The surface this binder covers is a largely hydrophobic patch of helix and loop, with a few polar side chains among the nonpolar ones. It belongs to ArsD, the arsenical resistance operon trans-acting repressor from Cedecea, and the binder is a 113-residue nanobody. All the structures and binding outcomes here come from computation, and none has been measured.

Target sequence: MSRIEIYEAAGCCATSSVNVQRSDLQWNADLDWAKQNGIAIQRYNLAKNPASFINNPIVKNVLNDVGSGALPVVLVDGVLAMSGTRPARADLARWANVPFTQDWEQHDAEPRCCTIPRQP

Starting nanobody: QVQLQESGGGLVQAGGSLRLSCAASGNTSDIFMMGWYRQAPGKEREFVAAIYSFGLTNYADSVKGRFTISRDNAKNTVYLQMNSLKPEDTAVYYCASDLGAYWGQGTQVTVSS

Folding the sequences together gives this model.
């Protein structure tokens, strides 16, 4: 199973206490889904884990070339796989060789800080 | 190899301002992060502020809104503008690259009441 590393800026609820975006809630749900499916993801936060960025030449080079828009940076087995966009569940499943079947309809925007109410 | 030289420390009244400078020389293009740390007598060294090579900044909660870190790439110099100084800001301030791969010798800041 491939090793997935994700280098991120700030945490979902720490960026703006008033304006937590729906995409952050979806991202947390995708990471929980990955954990429930045995997909091991190592996450590094720039504010809390600056050493992990400093000690990784691939991550440093992408950030120096592109700037903060390169975040999140995703490495798979130490090789750059994605930058500037959060991976979807299909991406995570593919990298980890985990079966992924999508037999439901999903609506994108779920507006709540750290809470994910579903709407029909 | 990088050498760091701090300047700008001194004695100032509470509520006053100081600007610290950290001039970097040597192979500065390899530096990913420049930061300021401080150490008061009898206390552990603590993080104050950092600036990354791509421009993002980070601050300790105790100095947010009062201190501003900035960089002049043409001079290879990082600045710490310290406003609204308090006696608890009294410390030796150290410039560091990449979480302490290189350190300056420190500059004393003393804030009197």
């Amino acid at each position: 199973m491939s090793r997935i590393e994700i280098y991120e800026a700030a945490g979902c609820c720490a960026t703006s206490s008033v304006n937590v975006q729906r995409s952050d809630l979806q991202w947390n749900a995708d990471l929980d889904w990955a954990k429930q499916n045995g997909i091991a993801i190592q996450r590094y936060n720039l504010a809390k884990n600056p050493a992990s960025f400093i000690n990784n030449p691939i991550v440093k080079n992408v950030l120096n070339d592109v700037g903060s828009g390169a975040l999140p940076v995703v490495l798979v087995d130490g090789v750059l796989a994605m930058s500037g966009t959060r991976p979807a569940r299909a991406d995570l499943a593919r990298w980890a060789n985990v079966p992924f079947t999508q037999d439901w309809e999903q609506h994108d925007a779920e507006p709540r800080c750290c809470t994910i109410p579903r709407q029909p | 190899q990088v050498q760091l030289q701090e300047s700008g420390g001194g004695l100032v009244q509470a509520g006053g301002s100081l600007r610290l400078s950290c001039a970097a020389s040597g192979n500065t293009s390899d530096i990913f992060m420049m930061g300021w740390y401080r150490q008061a007598p009898g206390k552990e060294r603590e993080f104050v502020a950092a600036i990354y090579s791509f421009g993002l900044t980070n601050y300790a909660d105790s100095v947010k809104g009062r201190f501003t870190i900035s960089r002049d790439n043409a001079k290879n110099t990082v600045y710490l503008q310290m406003n609204s100084l308090k006696p608890e800001d009294t410390a030796v301030y150290y410039c560091a690259s990449d979480l302490g791969a290189y350190w300056g010798q420190g500059t004393q800041v003393t804030v009197s009441s």

Numbering runs sequentially along each chain, without an antibody scheme. At the start, the nanobody's CDR1 lies over target F53, I54, K60 and L63. CDR2 reaches target L46, L63, N64, G67 and S68, while CDR3 covers target P50, A51 and I54. Every edit is made in the nanobody, and each variant is compared with the working design, meaning the best one so far.

The first variant is N58F, in CDR2, where the asparagine only grazes target A47. The predicted verdict on N58F is improved binding. The phenylalanine rests against target L46 and A47, and binder Y52 gains a hydrogen bond to the backbone of target L46. A nonpolar ring probably covers this hydrophobic loop better than a short amide can. N58F joins the working design.

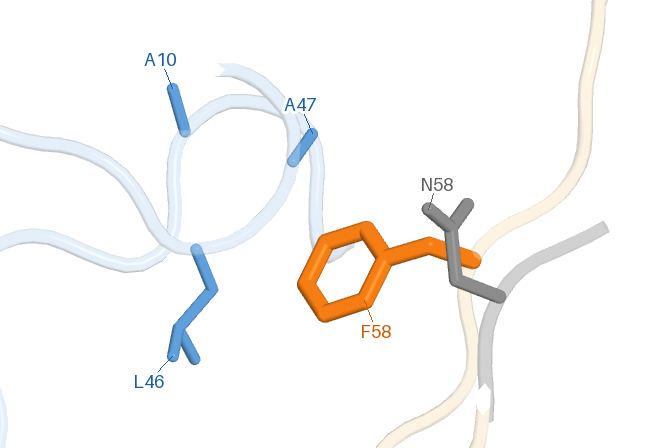
N58F beside target A10, L46 and A47, with the old side chain in gray, the new one in orange and the target's residues in blue. The close-ups each come from a single predicted structure, whose polar contacts are dashed; the text goes by what most predictions agree on, which may be fewer bonds.

F32G removes a CDR1 ring that touches target F53, I54, K60, L63 and N64. With F32G, the predicted affinity of the binder for the target falls sharply. The model cannot place this variant with confidence, so there are no new contacts to read. Glycine presumably leaves a hole over the hydrophobic patch and loosens the loop as well. F32 stays.

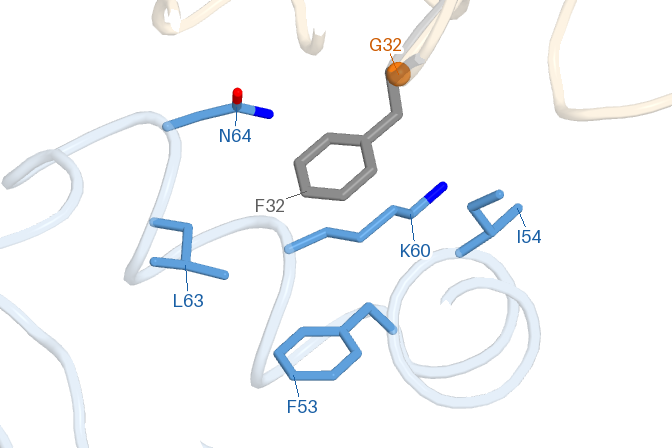
F32G laid onto the working design's pose, with target F53, I54, K60, L63 and N64.

In CDR3, L99P replaces a leucine lying against target P50, A51 and I54. For mutant L99P, modelled target binding is greatly diminished, and no reliable complex emerges. Proline has less reach than leucine, restricts the backbone and lacks an amide hydrogen, any of which could disturb the fit of this short loop. The leucine is kept.

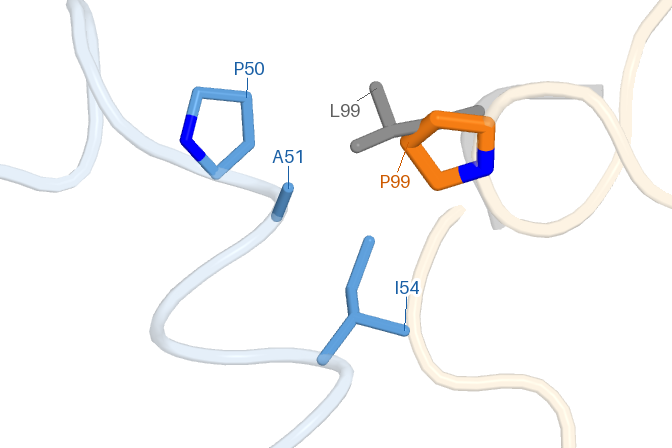
L99P superimposed on the working design's pose, with target P50, A51 and I54.

S53N changes a CDR2 serine that hydrogen-bonds to target N64. The computed verdict is much reduced binding, with the binder's position left uncertain. Asparagine can make hydrogen bonds too, but it is larger and holds its polar atoms farther out. My guess is that the space or geometry here suits only something small. The serine remains.

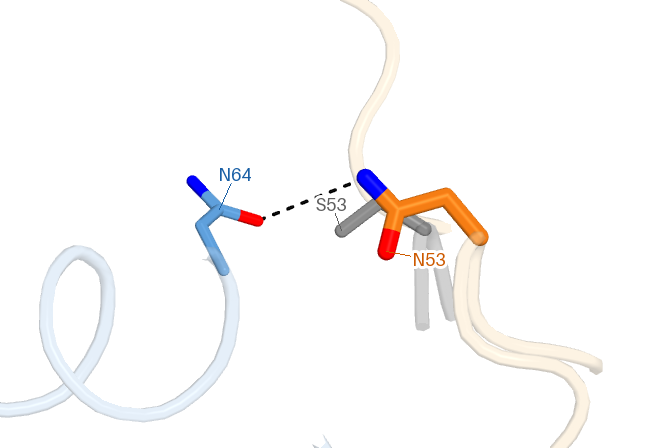
S53N with target N64.

D98E lengthens an acidic CDR3 side chain that touches target I54. With D98E, the expected affinity falls. The glutamate still touches I54, so the contacts do not explain the loss. Perhaps the extra methylene adds flexibility or puts the charge in a less useful place. The working design keeps aspartate.

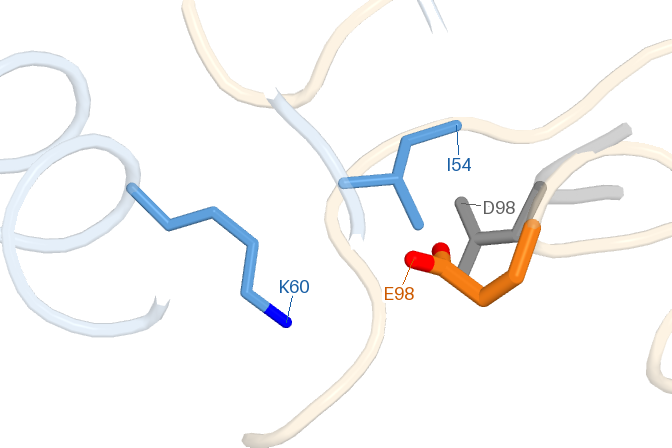
D98E with target I54 and K60.

D98N takes the same aspartate, next to target I54, and keeps its size while removing its charge. Predicted target binding is strongly diminished in this mutant, and the model settles on no dependable arrangement. Since glutamate cost less, the negative charge appears to matter, possibly because target K60 is nearby. The edit is dropped.

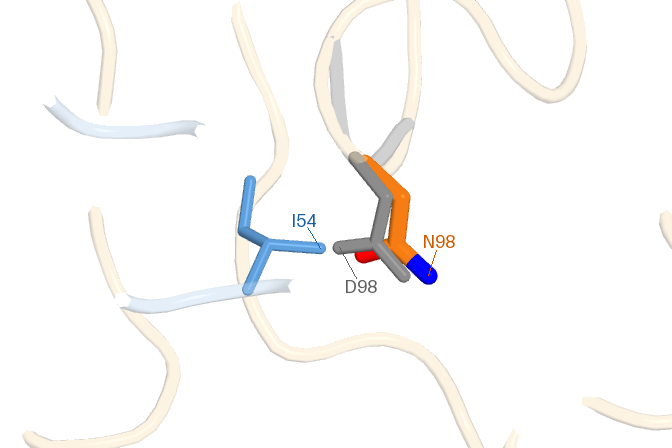
D98N laid onto the working design's pose, with target I54.

L99Y puts tyrosine where the leucine meets target P50, A51 and I54. The predicted verdict on L99Y is a large reduction in binding. No trustworthy pose comes out, so I can only infer that a long, rigid ring is hard to fit against this stretch of helix. The working design is unchanged.

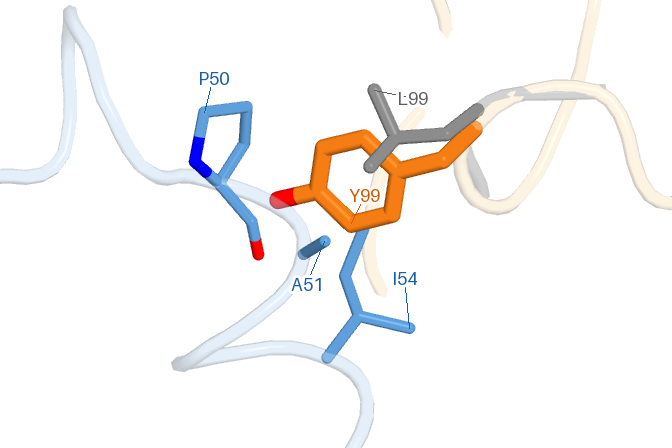
L99Y overlaid on the working design's pose, with target P50, A51 and I54.

D98L offers target I54 a hydrophobic neighbor in place of the aspartate it touches. With D98L, the computed affinity drops steeply, and the binder has no convincing placement. Leucine beside isoleucine looks sensible on paper, but like asparagine it gives up the charge, which seems to be worth more here than nonpolar contact. D98 stays.

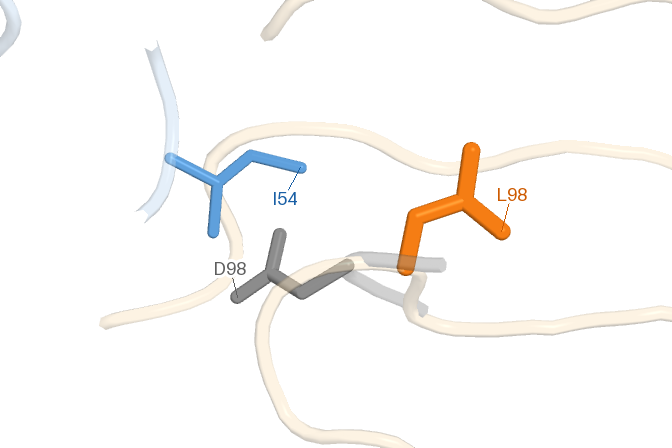
D98L superimposed on the working design's pose, with target I54.

F32L swaps the CDR1 ring touching target F53, I54, K60, L63 and N64 for a smaller, branched side chain. For mutant F32L, predicted target binding is enhanced. The leucine keeps these contacts except the one to N64. Elsewhere, the backbone of binder D30 gains a hydrogen bond to target K60, and binder D98 forms a salt bridge with the same lysine, although binder F58 loses touch with target L46.

Leucine probably fills the space that glycine left empty while letting the loops settle around K60. The salt bridge also fits the apparent need for an acid at position 98. The working design becomes N58F+F32L.

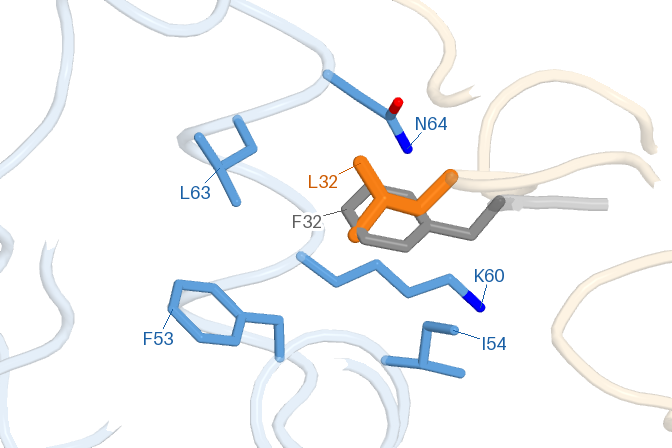
F32L with target F53, I54, K60, L63 and N64.

L32R puts arginine in place of that leucine, which sits against target F53, I54, K60 and L63. The modelled verdict is severely reduced binding, without a well-defined complex. A long, positively charged side chain would be poorly solvated among these hydrophobic residues and could be repelled by K60. L32 is retained.

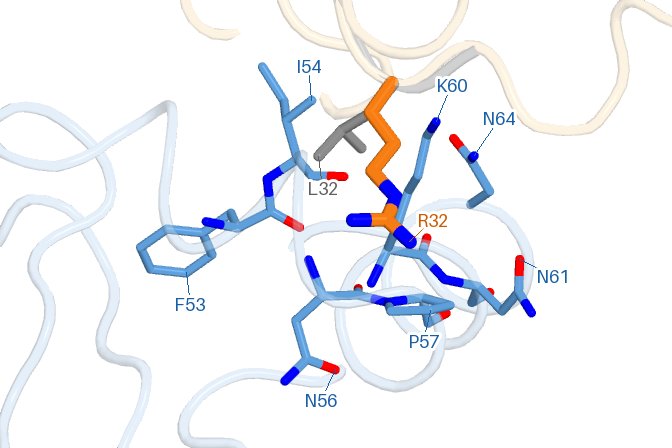
L32R laid onto the working design's pose, with target F53, I54, N56, P57, K60, N61 and N64.

L99F brings a ring with no hydroxyl to the leucine's spot against target P50, A51 and I54. With L99F, the predicted affinity falls a long way, and the docking is again uncertain. Tyrosine fared similarly, so the likely problem is the bulk or flat shape of the ring, more than any polar group on it. Leucine stays in place.

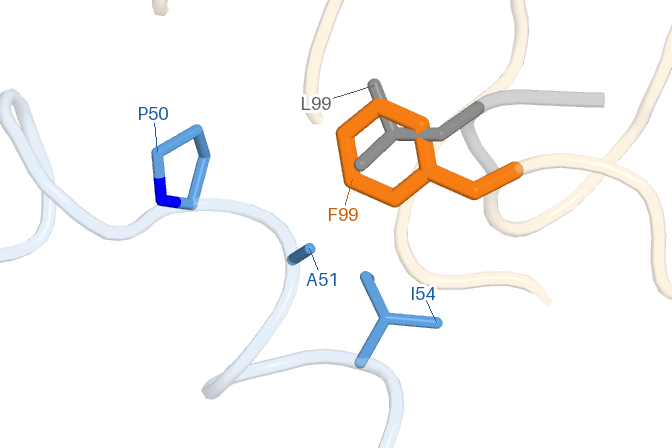
L99F with target P50, A51 and I54.

F54A trims a CDR2 phenylalanine that spans target L46, L63, G67 and S68. Computed target binding for this mutant is heavily diminished, and the model offers no pose worth interpreting. A methyl group presumably cannot bridge the two leucines or cover the surface by G67, where the lack of a side chain leaves room for a ring. Binder F54 is kept.

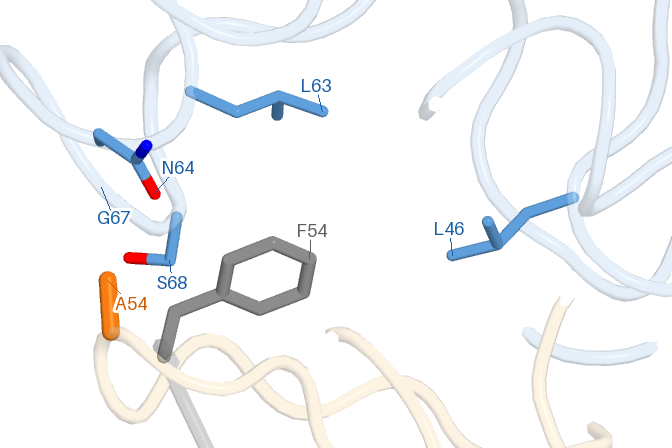
F54A with target L46, L63, N64, G67 and S68.

D98I replaces the aspartate, which now both touches target I54 and pairs with target K60. The predicted verdict on D98I is much weaker binding, with no secure placement on the target. Isoleucine cannot form the salt bridge, and it follows the other uncharged replacements, which suggests that charge is the main requirement. The edit is not carried forward.

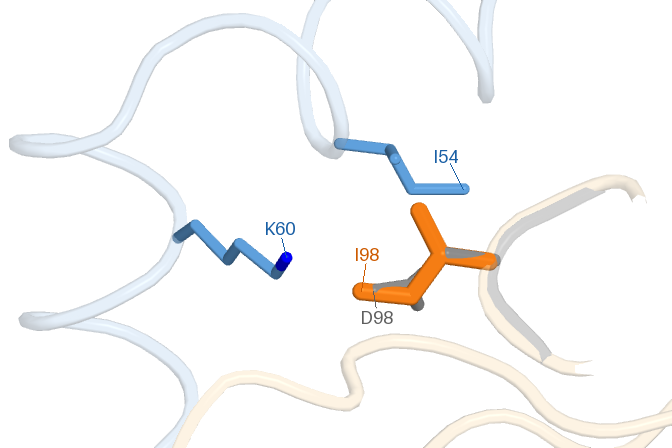
D98I overlaid on the working design's pose, with target I54 and K60.

L32Y returns an aromatic ring to the CDR1 site against target F53, I54, K60 and L63. With L32Y, the expected affinity falls sharply, and the binding mode is unresolved. Phenylalanine was tolerated here, so the hydroxyl is the natural suspect. It may make the side chain too long or force a polar group into a nonpolar space. The working design keeps L32.

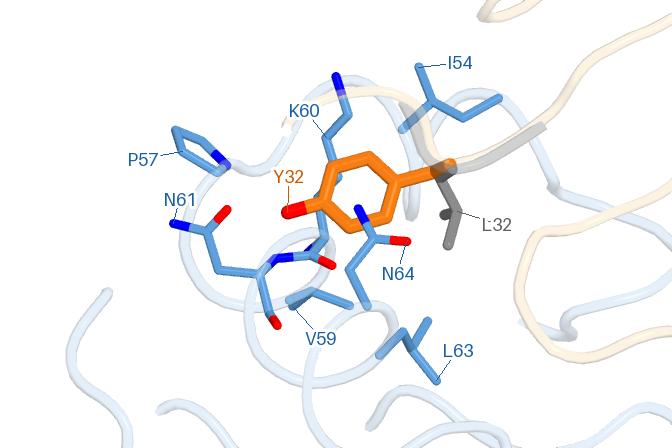
L32Y laid onto the working design's pose, with target I54, P57, V59, K60, N61, L63 and N64.

L99E introduces an acid where the leucine contacts target P50, A51 and I54. For mutant L99E, predicted target binding is diminished. The glutamate reaches the same residues, and binder F58 regains its contact with target L46. A flexible chain can apparently fit where proline and the aromatic rings struggle, but holding a charge against a nonpolar surface probably carries a desolvation cost. L99 remains.

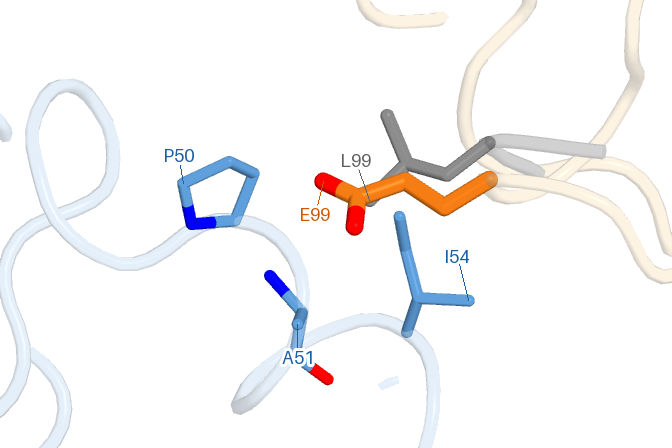
L99E with target P50, A51 and I54.

L56F enlarges a CDR2 leucine that touches target L46. The computed verdict on L56F is greatly improved binding. The phenylalanine keeps L46 and extends to target A10 and A47, while binder F58 picks up target P50. The small alanines likely leave room for a broad ring, letting F56 and F58 cover adjoining nonpolar surface. L56F enters the working design.

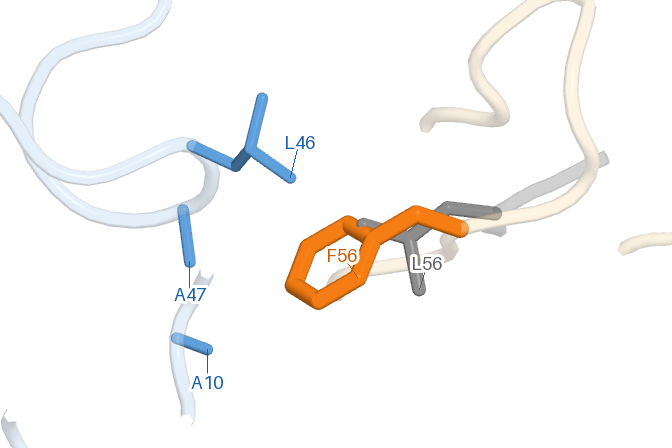
L56F with target A10, L46 and A47.

The best design overall is therefore F32L+L56F+N58F. It is predicted to bind far better than the starting nanobody, and its modelled interface is a confident one.

Final nanobody: QVQLQESGGGLVQAGGSLRLSCAASGNTSDILMMGWYRQAPGKEREFVAAIYSFGFTFYADSVKGRFTISRDNAKNTVYLQMNSLKPEDTAVYYCASDLGAYWGQGTQVTVSS

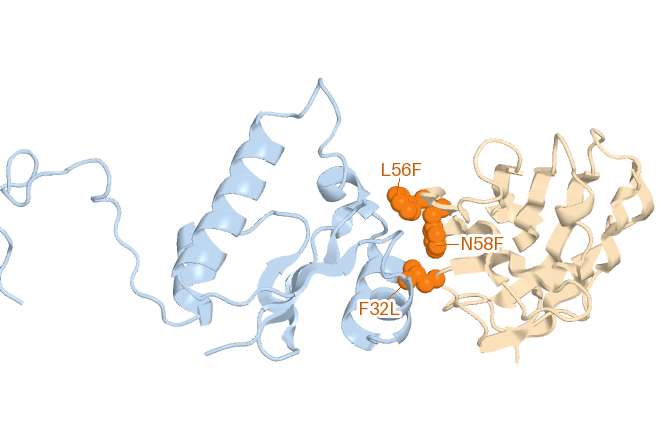
The whole final complex, with the target in pale blue, the binder in pale orange and the side chains that differ from the start as orange spheres.

What the predictions favor on this target is aromatic coverage from CDR2, closely fitted leucines from CDR1 and CDR3, and a well-placed acid. Phenylalanines at binder positions 54, 56 and 58 together cover target A10, L46, A47, P50, L63, G67 and S68, with binder Y52 hydrogen-bonding to the backbone of L46. The smaller side chains compared at those phenylalanine positions all fare worse.

Around target I54, fit seems to count for more than size. Leucine is the best residue tried at binder position 32, facing target F53, I54, K60 and L63, and at position 99, facing target P50, A51 and I54. Binder M33 also touches P50 and I54, but was never varied. The predictions argue against glycine, arginine or tyrosine at 32, and against proline, phenylalanine, tyrosine or, less severely, glutamate at 99.

For the polar contacts, the models favor aspartate at binder position 98, paired with target K60, while the backbone of binder D30 hydrogen-bonds to target K60 and N64. Lengthening that acid costs some predicted affinity, and removing its charge costs much more. Serine is preferred to asparagine at binder position 53, though its early hydrogen bond to N64 is not among the final contacts, so the reason is less certain.